User: Which surface of the alphaproteobacterial large ribosomal subunit protein uL30 does this 82-residue minibinder cover?

Target: MAAKKKTEAKSTVKVTQIGSPIGRPADQGATLVGLGLNKMHRTRELEDTPAVRGMITKVRHLVRVED

Starting binder: SEVDDDRVVVVPLERTEDGREFFVIYWREEDEYGVPYIEGYVWYMRRGEVTLVAGPLRSFEAEDIIAEARRIVERYLREERQ

Expert: Its sheet lies across a largely nonpolar helical patch that includes target Gly34, Leu35, Ala51 and Met55, and its edge pairs with the neighboring target strand around Glu45. All structures and outcomes here are computed, and none has been checked by experiment. Each round is compared with the reference, the best design so far.

User: What does arginine in place of binder Met45 do?

Expert: The methionine rests on target Pro50 and Ala51. With arginine, the modelled interaction gets weaker. No reliable pose emerges, but a charge plausibly suits this nonpolar spot poorly.

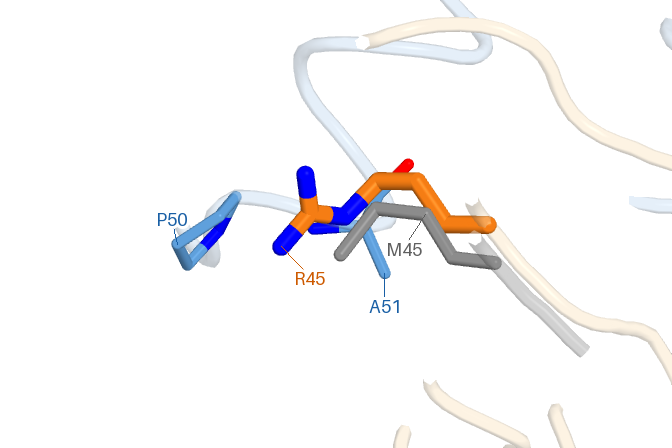
Arginine (orange) in place of binder Met45 (gray), with target Pro50 and Ala51 (blue). Throughout, dashed lines are the polar contacts of just the one model drawn; some don't hold up in repeat predictions, and the text doesn't count them.

User: And phenylalanine in place of binder Trp27?

Expert: The tryptophan covers target Val33 through Gly36, plus Arg44. The predicted effect is strongly positive, and this becomes the reference. Phenylalanine keeps target Leu35, Gly36 and Arg44. Binder Val10 gains a backbone hydrogen bond to target Glu47, while binder Trp43 leaves target Gly34. The smaller ring may let the strands settle together.

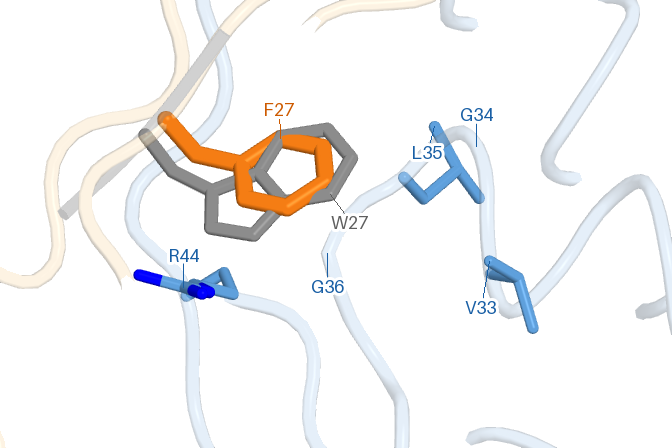
Phenylalanine in place of binder Trp27, with target Val33 through Gly36 and Arg44.

User: What about isoleucine in place of binder Val3?

Expert: This loop valine has no lasting contact with the target. The substitution is predicted to be tolerated, without gain, so the reference stays. Isoleucine finds no steady partner either, which probably explains the indifference.

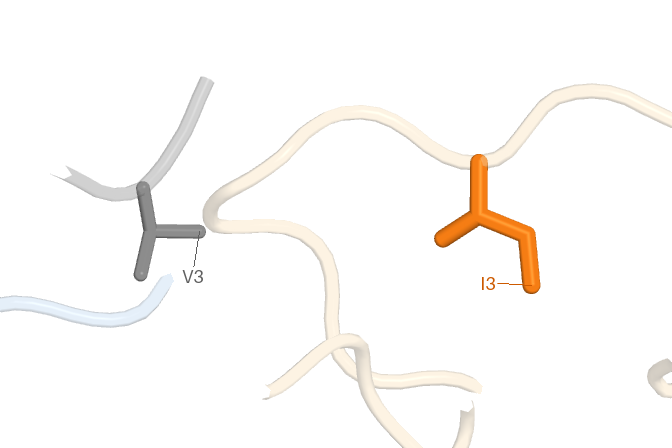
Isoleucine in place of binder Val3, with the old binder overlaid on the new pose and no target residue near enough to draw.

User: Histidine in place of binder Arg7?

Expert: The arginine leans on target Glu45 and forms a salt bridge with Glu47. Predicted binding hardly changes, and arginine stays. Histidine keeps only the Glu45 contact, suggesting that the bridge is dispensable.

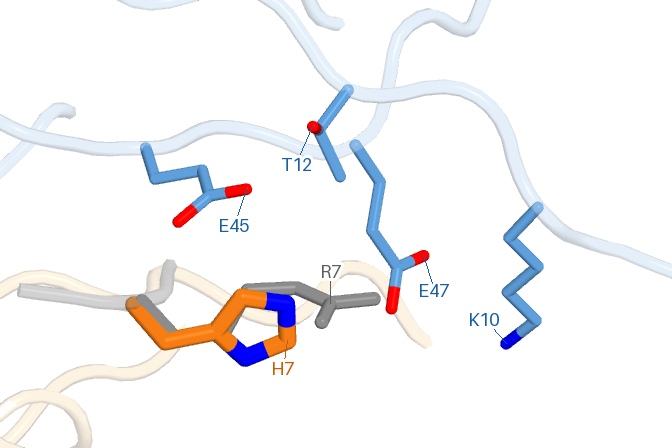
Histidine in place of binder Arg7, near target Glu45 and Glu47.

User: How does serine in place of binder Val8 fare?

Expert: The valine nestles against target Arg44 and Leu46, and its backbone pairs with Glu45 and Glu47. The modelled interaction gets much weaker. Serine retains only the Glu45 bond, and binder Arg7 loses its salt bridge. Nonpolar packing here probably steadies the paired strands.

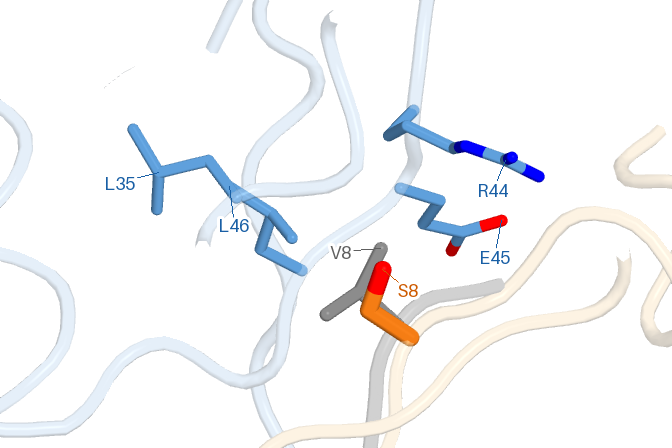
Serine in place of binder Val8, with target Leu35 and Arg44 through Leu46.

User: Valine in place of binder Tyr41?

Expert: The tyrosine lies over target Val33 and Gly34. By the model, this variant is far less likely to bind. Valine reaches only Gly34, which binder Trp43 now touches too. A short, branched side chain may fit poorly against this helix.

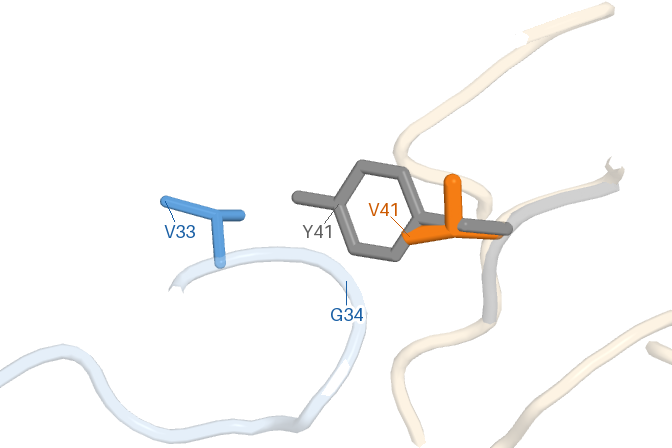
Valine in place of binder Tyr41, beside target Val33 and Gly34.

User: What happens with tyrosine in place of binder Val9?

Expert: The valine only grazes target Glu47. The predicted effect is neutral, leaving the reference unchanged. Tyrosine also just brushes Glu47, so its extra bulk apparently goes unused.

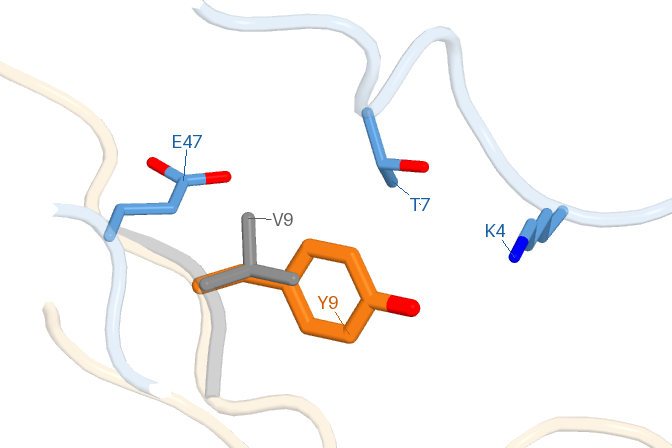
Tyrosine in place of binder Val9, with target Lys4, Thr7 and Glu47.

User: And valine in place of binder Ile25?

Expert: The isoleucine lightly touches target Gly34, Leu35, Val52 and Met55. Shortening it is predicted to be damaging. Valine skims only Gly34 and Met55, and binder Val10 loses its bond to target Glu47. The extra carbon probably helps fill the space between the helices.

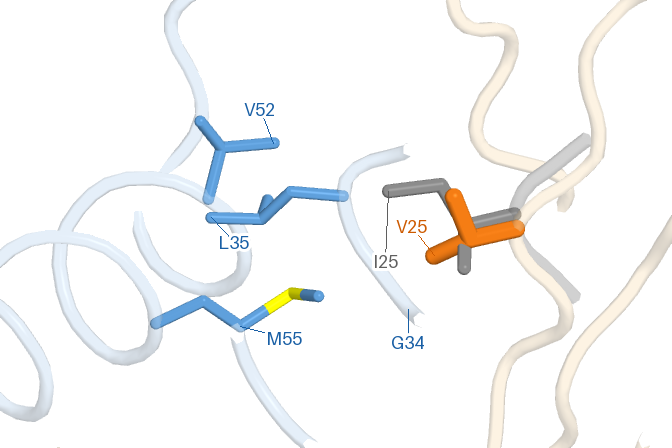
Valine in place of binder Ile25, among target Gly34, Leu35, Val52 and Met55.

User: Tyrosine in place of binder Glu29?

Expert: The glutamate forms salt bridges with target Arg42 and Arg44 and a hydrogen bond with Asn38. The predicted effect is strongly negative. Tyrosine holds only Asn38, while binder Arg7 slips off target Glu45 and binder Val10 loses its backbone bond. Removing the arginines' charge partner is the likely cause.

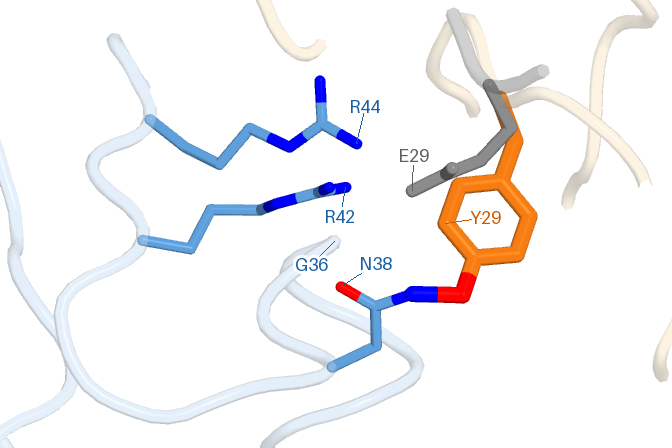
Tyrosine in place of binder Glu29, with target Asn38, Arg42 and Arg44.

User: What about glutamate in place of binder Arg7?

Expert: That arginine touches target Glu45 and bridges to Glu47. Reversing the charge makes the modelled interaction much weaker. Glutamate scarcely reaches Glu45, and binder Val10 loses its bond to target Glu47. Since histidine is tolerated without the bridge, repulsion between acids is the likelier explanation.

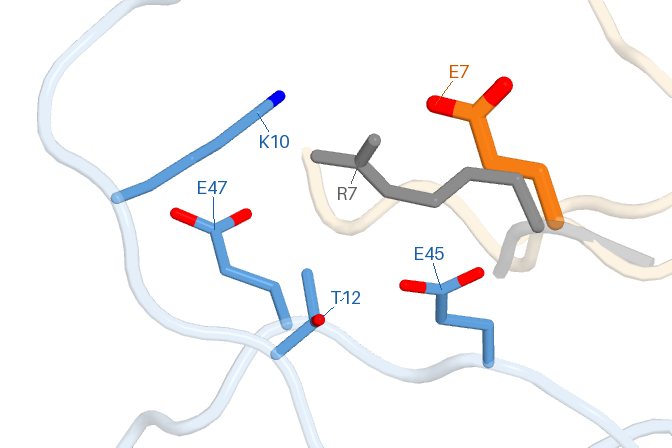
Glutamate in place of binder Arg7, near target Glu45 and Glu47.

User: Proline in place of binder Val8, together with lysine in place of Arg28?

Expert: Val8 packs and pairs along the target strand, and the Arg28 backbone bonds to target Arg44. The combination is predicted to be severely damaging. Proline keeps the packing but loses the pairing, and lysine hardly meets Arg44. Binder Asp6, Arg7 and Val10 lose polar links, although binder Phe27 and Trp43 gain helix contacts. Proline lacks a backbone NH and could unzip the strands, but neither substitution is tested alone.

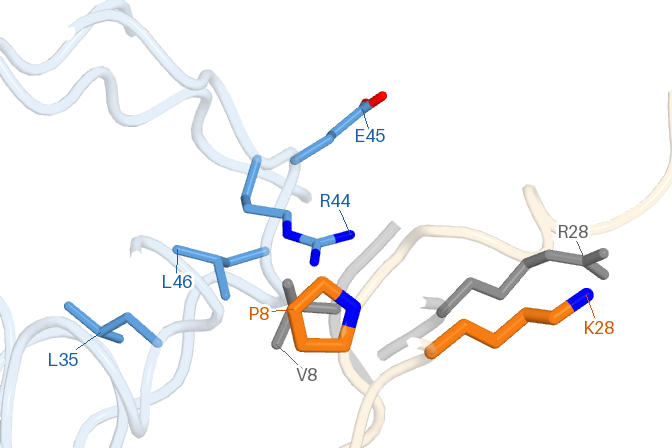
Proline and lysine in place of binder Val8 and Arg28, with target Leu35 and Arg44 through Leu46.

User: Phenylalanine in place of binder Tyr41?

Expert: The tyrosine contacts target Val33 and Gly34. The modelled interaction holds steady, and the reference stays. Phenylalanine preserves both contacts, so the hydroxyl seems to add little.

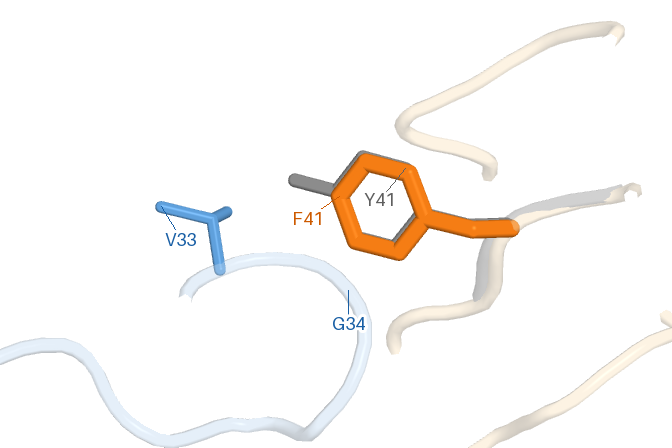
Phenylalanine in place of binder Tyr41, beside target Val33 and Gly34.

User: How about asparagine in place of binder Asp6, with alanine in place of Val10?

Expert: Their backbones bond to target Glu45 and Glu47, respectively. The pair is predicted to be advantageous, and both join Phe27 in the reference. Those bonds persist, while binder Arg7 comes off target Glu45. Removing an acid near Glu45 might ease repulsion, but the credit cannot be assigned to either substitution.

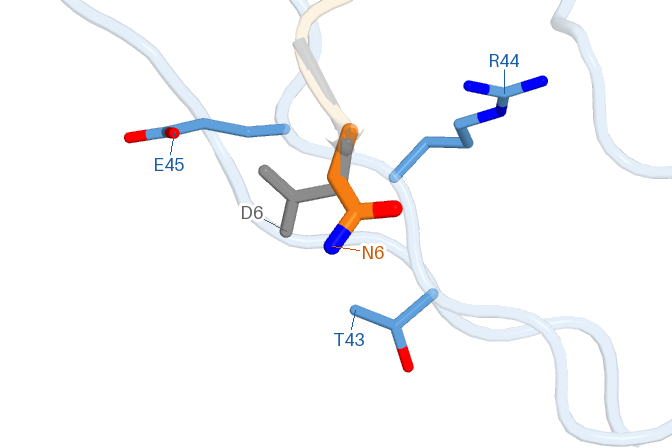
Asparagine in place of binder Asp6, with target Thr43, Arg44 and Glu45.

User: Tryptophan in place of binder Val8, with serine in place of Val9?

Expert: Val8 sits against target Arg44 and Leu46 and pairs with their strand, while Val9 now rests on target Glu47. By the model, binding becomes far less likely. The binder cannot be placed with confidence. Tryptophan may be too bulky, though serine could contribute.

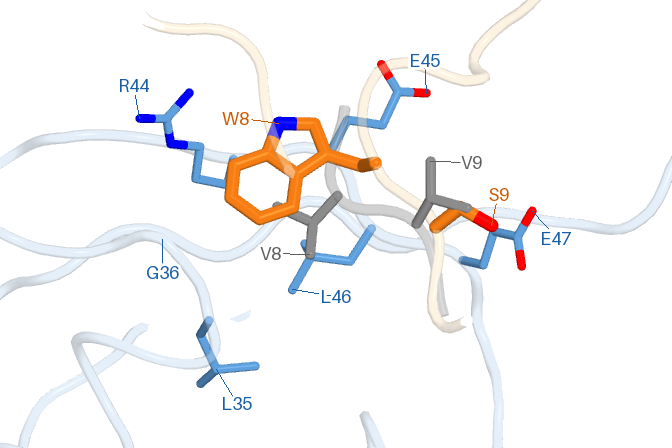
Tryptophan and serine in place of binder Val8 and Val9, with target Leu35, Gly36 and Arg44 through Glu47.

User: Glutamate in place of binder Asp4?

Expert: This loop aspartate sits near the like charge of target Glu45. The predicted effect is negligible, so aspartate stays. Glutamate makes no stable contact, which suggests a peripheral position.

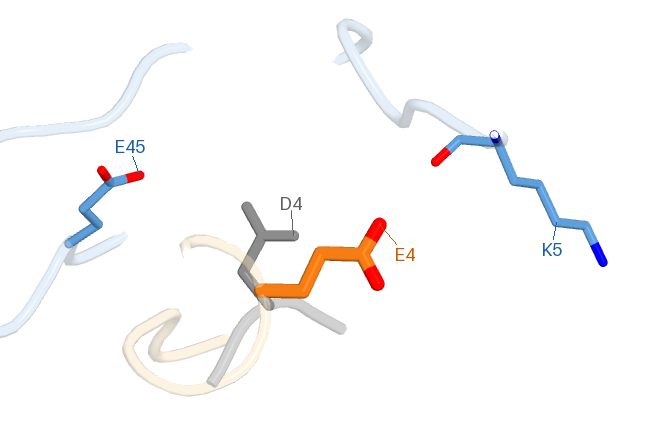
Glutamate in place of binder Asp4, with target Lys5 and Glu45.

User: And glutamine in place of binder Tyr41?

Expert: The tyrosine still covers target Val33 and Gly34. The modelled interaction gets stronger, making this the reference. Glutamine touches only Gly34, while binder Ile25 settles onto target Gly34 and binder Val50 onto target Gly54 and Lys58. Valine here also gives up Val33, so the local contacts do not explain their opposite outcomes. Flexible glutamine may let the sheet seat better.

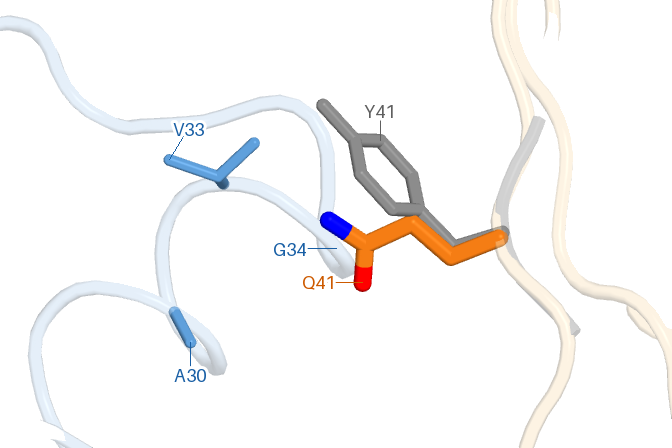
Glutamine in place of binder Tyr41, with target Ala30, Val33 and Gly34.

User: Which design comes out best overall?

Expert: The one carrying Asn6, Ala10, Phe27 and Gln41. Its interface is confidently predicted, and by the model it is far more likely to bind than the start.

Final binder: SEVDDNRVVAVPLERTEDGREFFVIYFREEDEYGVPYIEGQVWYMRRGEVTLVAGPLRSFEAEDIIAEARRIVERYLREERQ

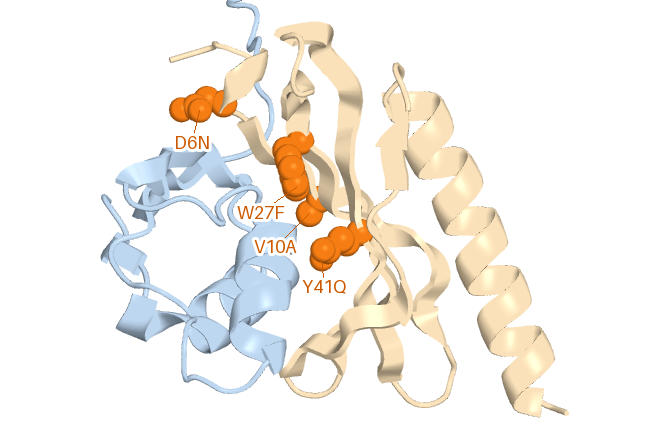
The final complex, with the target pale blue, the binder pale orange and side chains that differ from the start as orange spheres.

User: So what does this target want from a binder?

Expert: The predictions favor backbone bonds from binder positions 6, 8 and 10 to target Glu45 and Glu47, with a compact nonpolar valine at 8. They also favor matched charges: an acid at binder 29 facing target Arg42 and Arg44, and arginine or histidine at binder 7.

Over the helical patch, they prefer a binder with isoleucine at 25, phenylalanine at 27 and methionine at 45. At 41, glutamine does best and aromatic rings are acceptable. Binder positions 3, 4 and 9 tolerate the single substitutions tried.

They disfavor an acid at binder 7, serine at 8, valine at 25 or 41, tyrosine at 29 and arginine at 45. Proline and tryptophan at 8 also look best avoided, though each appears only alongside another substitution.